Mutations in a minibinder against a YbjN domain-containing protein

The target is a YbjN domain-containing protein from Bryobacterales.

Target sequence: MTPIETPTIAQIEELLAQNGYEVAELDGNVLRVKDVETSITFQAVLQGNVLYMTVNLTTVPAEAITADLMRLMLAHDNGISTSAFQLYDAGSGRTAVTLNNFCTLQNMGAEDQDDILSLAGYLMADLMEARDLLEAKLKG

Starting binder: NRNESSYSLRVFLVPIDDDGNYLILIIKENEQGKGFFKIYDDDANPHYESEEIDSKEVDKEAKKKVEEVIKKLKQ

In silico complex, binder last:
Amino acid sequence: MTPIETPTIAQIEELLAQNGYEVAELDGNVLRVKDVETSITFQAVLQGNVLYMTVNLTTVPAEAITADLMRLMLAHDNGISTSAFQLYDAGSGRTAVTLNNFCTLQNMGAEDQDDILSLAGYLMADLMEARDLLEAKLKG
Amino acid sequence: NRNESSYSLRVFLVPIDDDGNYLILIIKENEQGKGFFKIYDDDANPHYESEEIDSKEVDKEAKKKVEEVIKKLKQ
Repeated sequence: MTPIETPTIAQIEELLAQNGYEVAELDGNVLRVKDVETSITFQAVLQGNVLYMTVNLTTVPAEAITADLMRLMLAHDNGISTSAFQLYDAGSGRTAVTLNNFCTLQNMGAEDQDDILSLAGYLMADLMEARDLLEAKLKG
Repeated sequence: NRNESSYSLRVFLVPIDDDGNYLILIIKENEQGKGFFKIYDDDANPHYESEEIDSKEVDKEAKKKVEEVIKKLKQ
């Protein structure tokens, strides 16, 4: 048996493309991934053996990110089971809100393939819950 | 050292406010204080790729170019 090389972005692209996603390689480490059923897009970034996935929730004026909203994003019982909110400066007085998760990969065997597909599925499910959560709070 | 692992990588999603589309901004910076950035839309169409520039200027130039791309797309 030959040594197994570290997983590559091309292997991840092929797996996702076979499983209901439209995939484009933007860089040697970055994929744009579209869930065909929902048309929701997200990014997959491979750094070493760690695959990160990020989906954009919203971008709002920085003052809309109140202490109450931040507490809700961090609350253990907010319904967001696997993904993490992150905030970053989007420029021009705006803050971007994203959901993020990751998995670690060994060799692209069956366990890794299941982990990648689960990561994407959980991210999409968490996005739907997070949209409801943020909509209620921002309107509310 | 000479592969993708020698760059720090940042990926940003910048909404285009008119129809729910967004831009994908990729910033790469090396340990030698140089970096570059790329801009795609969410259909993976390329809109801009910078030359290698000083890392101290990358964020400023990227924000400037993203704003220019958004303005052009809204015309």

All structures and effects described here are computed, and none has been confirmed by experiment.

1. The starting binder is the first template. Mutation p.Ile26Phe changes a residue in its second strand that rests against target Leu26 and Val30. Predicted affinity decreases sharply. The mutant cannot be placed reliably on the target, perhaps because the aromatic ring is too bulky for this hydrophobic patch. The template keeps Ile26.

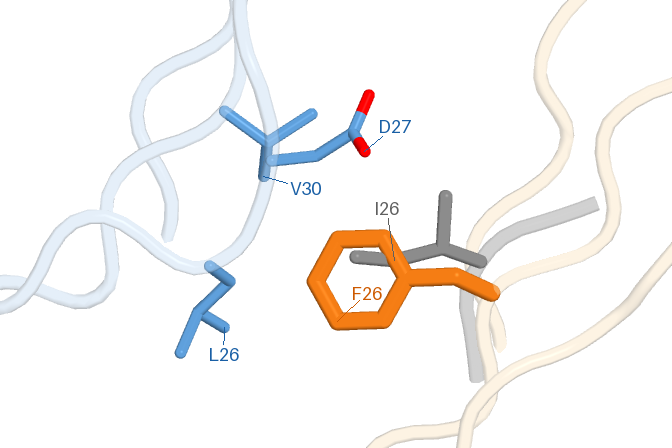
Mutation p.Ile26Phe, with the old side chain in gray, the new one in orange, and target Leu26, Asp27 and Val30 in blue. Only one of the repeated predictions is pictured each time, with dashes for its possible hydrogen bonds; some don't hold up in repeat predictions, and the text doesn't count them.

2. This mutant combines p.Leu9Asn and p.Asp43Met. Binder Leu9, in the first strand, contacts target Val30 and Val45, while loop residue Asp43 forms a salt bridge with target Lys34. Computed binding goes down, and the template stays. Asn9 still meets both valines and makes a backbone hydrogen bond to target Gln47, but Met43 finds no steady partner. Either the polar amide against the valines or the lost salt bridge could be responsible.

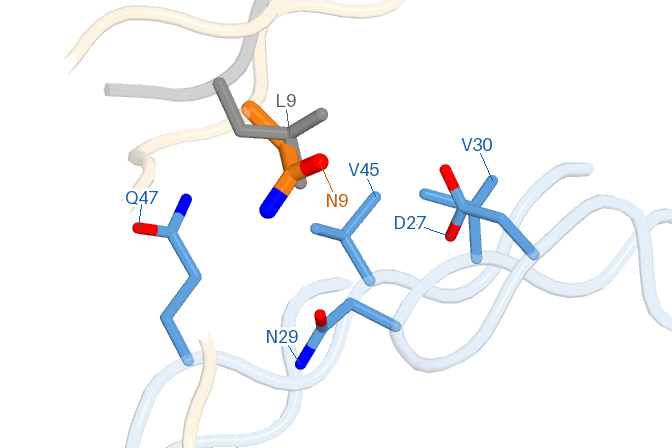
Mutation p.Leu9Asn with target Val30, Val45 and Gln47.

3. Mutations p.Lys38Arg and p.Asp42Gln come together. Lys38, in the binder's third strand, pairs with target Asp27, and loop residue Asp42 has a backbone hydrogen bond to target Arg32. The predicted effect is about neutral, so neither is kept. Both interactions survive, plausibly because arginine retains the charge and a backbone bond can tolerate a different side chain.

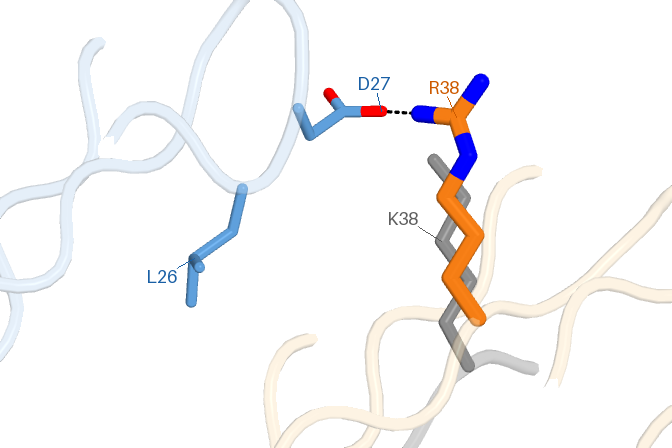
Mutation p.Lys38Arg beside target Leu26 and Asp27.

4. In the binder's helix, p.Lys63Phe replaces a lysine with no steady target contact. Computed binding is essentially unchanged. The ring reaches target Ala90 and Gly91, but these small residues probably offer little surface to bury. The template keeps Lys63.

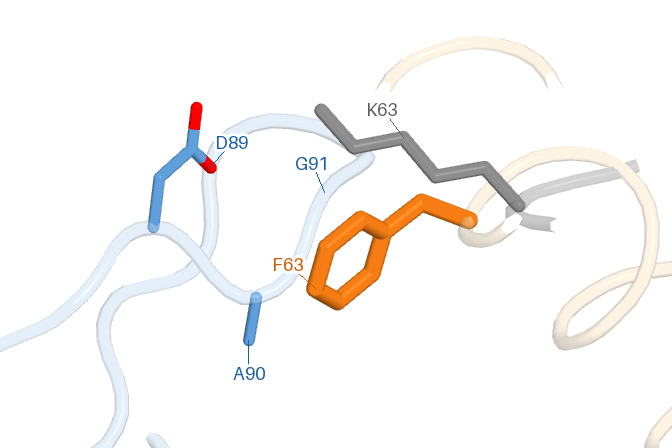
Mutation p.Lys63Phe with target Asp89, Ala90 and Gly91.

5. Mutations p.Glu4Arg and p.Lys38Glu reverse two charges. Binder Glu4 sits in a loop without a consistent partner, whereas Lys38 has its salt bridge to target Asp27. The predicted effect is negative, and both are dropped. No dependable bound arrangement emerges. Repulsion between Glu38 and target Asp27 is a reasonable guess, although Arg4 may also contribute.

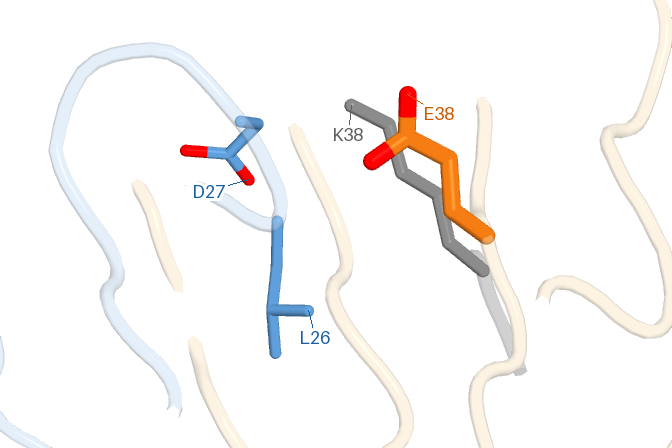
Mutation p.Lys38Glu beside target Leu26 and Asp27.

6. Mutations p.Leu9Ala and p.Ile26Ala shorten two binder side chains that share target Val30, with the first also touching target Val45 and the second target Leu26. Computed binding goes down steeply, leaving the template as it is. The mutant's position on the target is uncertain. Alanines probably cover too little of the hydrophobic patch, though the cost of each cannot be separated.

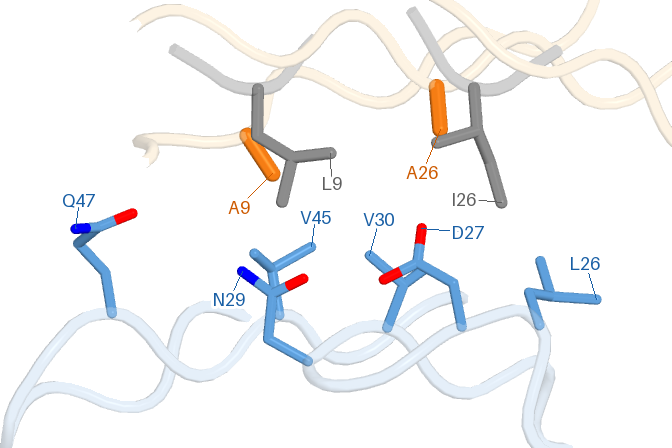
Mutations p.Leu9Ala and p.Ile26Ala with target Leu26, Val30 and Val45.

7. Mutation p.Ala44Val enlarges a binder loop residue that only grazes target Ala24, Leu26 and Arg32. The predicted effect is strongly negative. There is no trustworthy complex to inspect, but the loop may lack room for a branched side chain, or may need a conformation that valine disfavors. Ala44 stays.

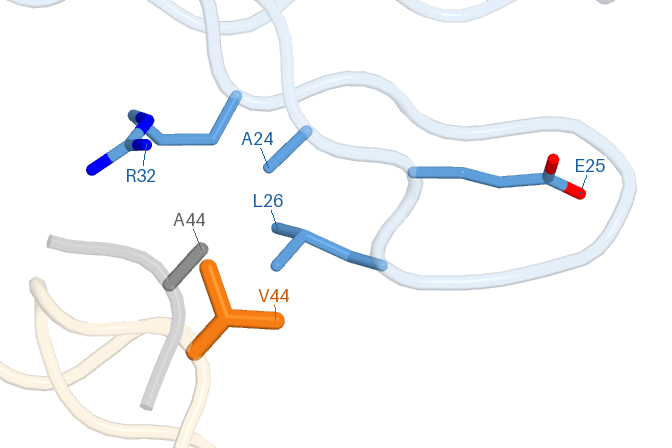
Mutation p.Ala44Val near target Ala24, Leu26 and Arg32.

8. Here p.Lys38Arg appears alone, at the binder lysine that pairs with target Asp27. Predicted affinity decreases, and Lys38 is retained. Arginine makes the same salt bridge, so the contacts do not explain the loss. Comparison with mutant 3 suggests that p.Asp42Gln may offset a cost there.

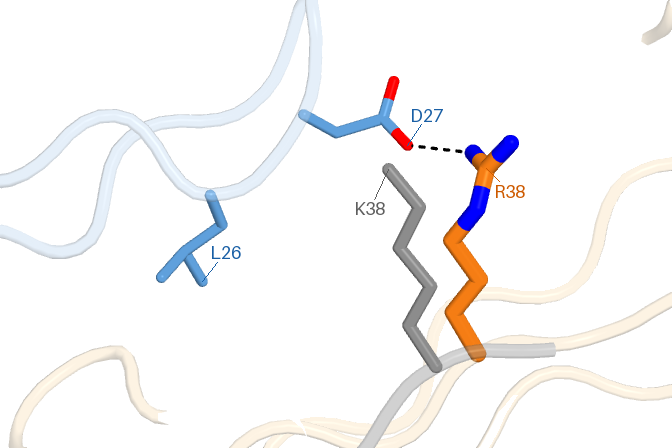
The single mutation p.Lys38Arg with target Leu26 and Asp27.

9. Mutation p.Lys28Tyr alters a lysine in the binder's second strand that lies against target Asp27 and forms a salt bridge with it. Computed binding goes down, so the template is unchanged. The binding geometry is unresolved, but a neutral tyrosine cannot make that salt bridge, which is the likely cost.

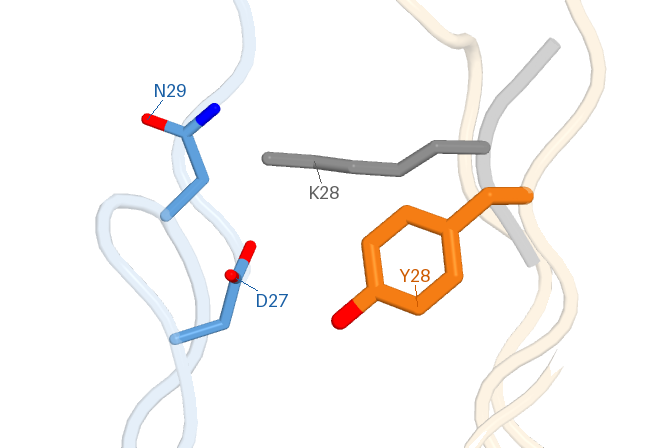
Mutation p.Lys28Tyr near target Asp27 and Asn29.

10. Mutation p.Lys28Arg changes the same binder lysine, again at its contact with target Asp27. Predicted affinity increases greatly, and this mutant becomes the template. Arg28 keeps the salt bridge and adds a hydrogen bond to target Asn29, suggesting that its broad guanidinium group can serve both partners. Nearby, binder Lys38 gains a hydrogen bond to the backbone of target Leu26. Binder Tyr22 and Ile26 settle against target Gln43 and Asp27, respectively, while binder Leu9 leaves target Val45.

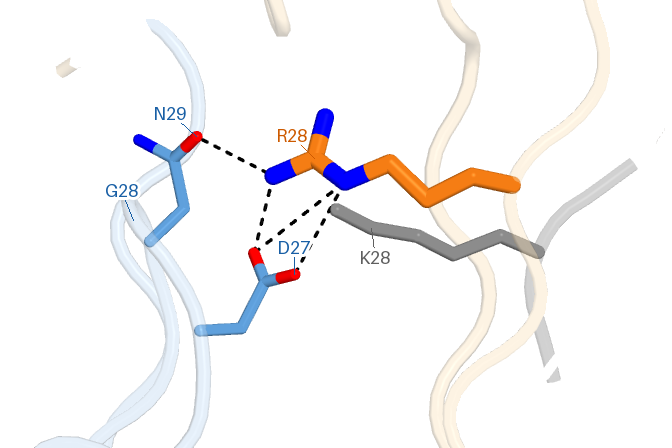
Mutation p.Lys28Arg near target Asp27, Gly28 and Asn29.

11. Mutations p.Asp42Asn and p.Ala44Lys fall in one binder loop. In this template, Asp42 lightly touches target Arg32 and Thr41, and Ala44 brushes target Ala24, Leu26 and Arg32. A large decrease in predicted affinity follows, and neither is kept. The complex cannot be modelled with confidence. Making the loop more positive beside target Arg32 may be unfavorable, and crowding at binder position 44 would also fit mutant 7.

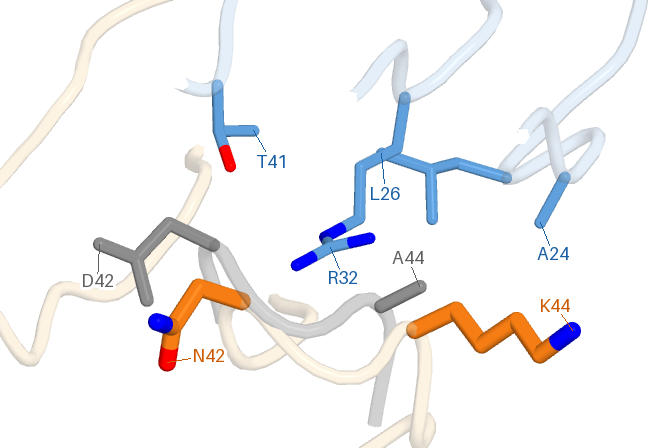
Mutations p.Asp42Asn and p.Ala44Lys with target Ala24, Leu26, Arg32 and Thr41.

12. In the loop after the binder's first strand, p.Asp18Tyr replaces an aspartate that forms a salt bridge with target Arg94. Computed binding goes up, and Tyr18 joins Arg28 in the template. The ring lies against target Thr59, Val60, Pro61 and Arg94. This broad packing is apparently worth more than the charge pair it replaces.

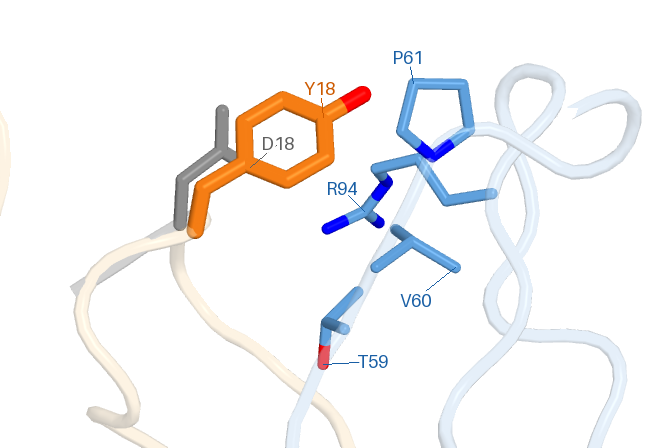
Mutation p.Asp18Tyr with target Thr59, Val60, Pro61 and Arg94.

13. The binder's first strand receives p.Val11Leu and p.Pro15Ala. Val11 contacts target Val45, and Pro15 sits against target Thr59, Ala90 and Ala96. The predicted effect is negative, so the template holds. Leu11 now meets target Tyr88 and Ala15 meets target Asn56, while binder Leu9 loses target Val30 and binder Tyr18 loses target Thr59. The changed partners suggest that the strand shifts to a poorer fit, which either mutation could cause.

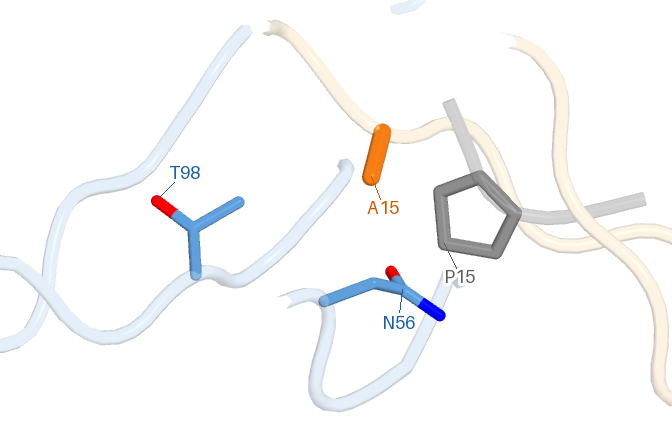
Mutation p.Pro15Ala near target Asn56 and Thr98, with the old binder overlaid on the new pose.

14. Mutation p.Tyr18Asn puts a small amide in place of the binder ring that contacts target Thr59, Val60, Pro61 and Arg94. Predicted affinity decreases. Asn18 makes only glancing contact with target Thr59 and Arg94, supporting the idea that this site rewards a large packing surface. Tyr18 remains.

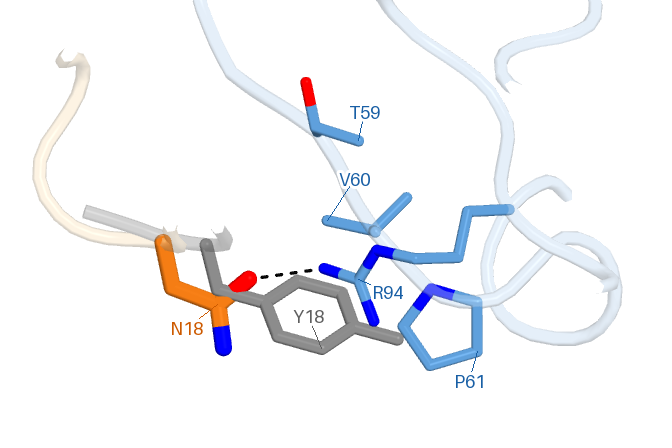
Mutation p.Tyr18Asn with target Thr59, Val60, Pro61 and Arg94.

15. Mutations p.Phe12Gln and p.Leu13Ile change neighbors in the binder's first strand. In the current template, Phe12 has no steady target contact and Leu13 rests on target Gln43. The predicted effect is positive, and both enter the template. Ile13 lies against target Tyr88, which Gln12 just brushes. Binder Pro15 gains packing with target Arg94, although binder Lys74 brings a like charge near that arginine and binder Tyr22 loses its packing with target Gln43. Isoleucine's preference for strands may help, but neither mutation is tested alone.

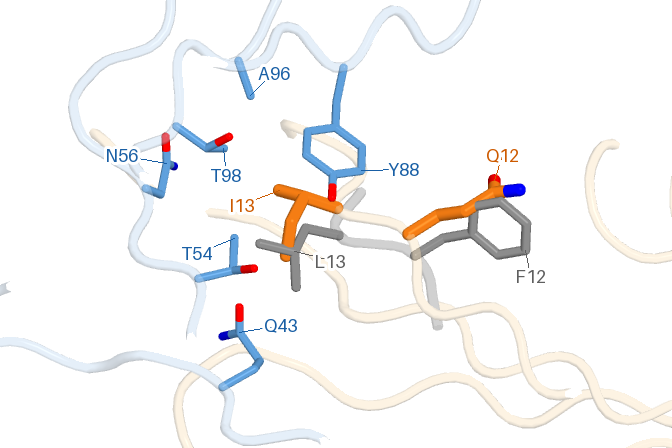
Mutations p.Phe12Gln and p.Leu13Ile with target Gln43, Asn56 and Tyr88.

16. This mutant carries p.Arg2His and p.Ile16Glu, both in binder loops. Arg2 has no regular partner, and Ile16 makes a backbone hydrogen bond to target Arg94. Computed binding goes down, and both are discarded. His2 also lacks a partner, while Glu16 scarcely reaches the arginine. Binder Pro15 loses its packing there too, and binder Ile13 trades target Tyr88 for Asn56. Loosening around target Arg94 may explain the result despite glutamate's complementary charge, though a role for His2 cannot be excluded.

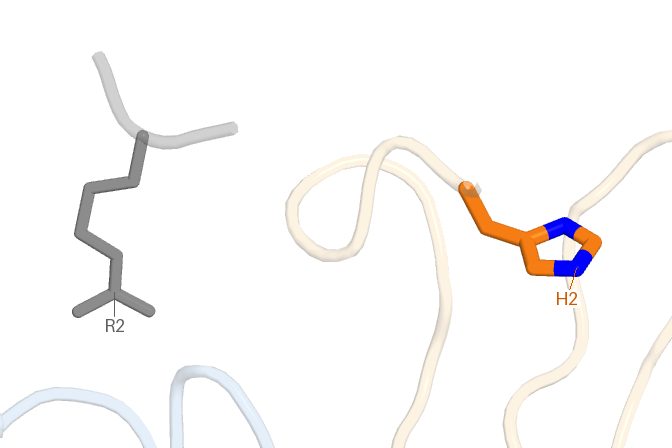
Mutation p.Arg2His, with the old binder overlaid on the new pose and no target residue near enough to draw.

17. In the binder's second strand, p.Tyr22His replaces a tyrosine that hydrogen bonds to target Thr41 and Gln43 and leans on target Asn56. Predicted affinity decreases, so Tyr22 is kept. His22 retains only the bond to target Gln43, and binder Ile13 and Pro15 lose their contacts with target Tyr88 and Arg94, respectively. Histidine is probably too short to span the same polar partners.

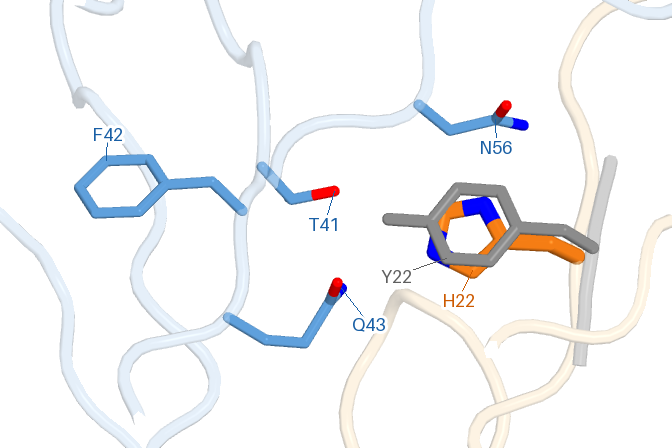
Mutation p.Tyr22His with target Thr41, Gln43 and Asn56.

The best design is mutant 15, which carries p.Phe12Gln, p.Leu13Ile, p.Asp18Tyr and p.Lys28Arg. Its predicted affinity is far above that of the starting binder, and its interface is modelled with confidence.

Final binder: NRNESSYSLRVQIVPIDYDGNYLILIIRENEQGKGFFKIYDDDANPHYESEEIDSKEVDKEAKKKVEEVIKKLKQ

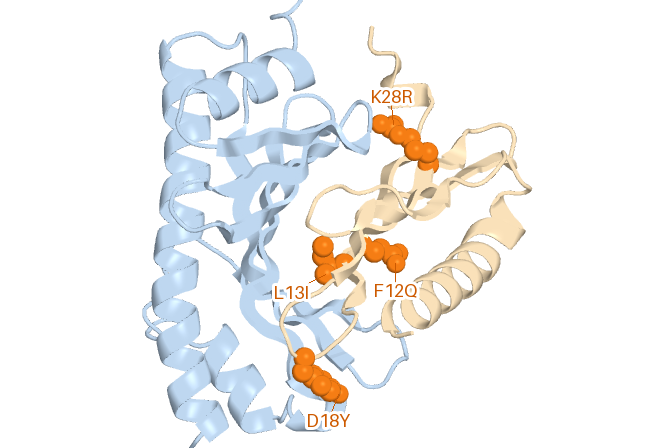
The final complex, with the target in pale blue, the binder in pale orange and side chains that differ from the start as orange spheres.

Against this target, the predictions favor medium-sized aliphatic side chains over target Leu26, Val30 and Val45, supplied by binder Leu9, Val11, Ile24 and Ile26. Beside that patch, they favor positive charge around target Asp27, with arginine at binder position 28, where it also reaches target Asn29, and lysine at 38. Binder Tyr40 bonds to the backbone of target Leu26, and binder Asp43 pairs with target Arg32 and Lys34.

Elsewhere, the predictions favor a broad ring at binder position 18, against target Thr59 to Pro61 and Arg94, and a tyrosine at binder position 22 to link target Thr41 and Gln43. Binder Ile13, introduced together with Gln12, covers target Tyr88, while binder Pro15 and Ile16 make backbone hydrogen bonds to target Arg94.

On the binder, the predictions disfavor phenylalanine at 26, loss of the charge at 28, shorter polar residues at 18 or 22, and enlargement of Ala44. Paired mutations argue less directly against trimming Leu9 and Ile26, placing an acid at 16 or 38, and replacing Val11, Pro15 or Asp43.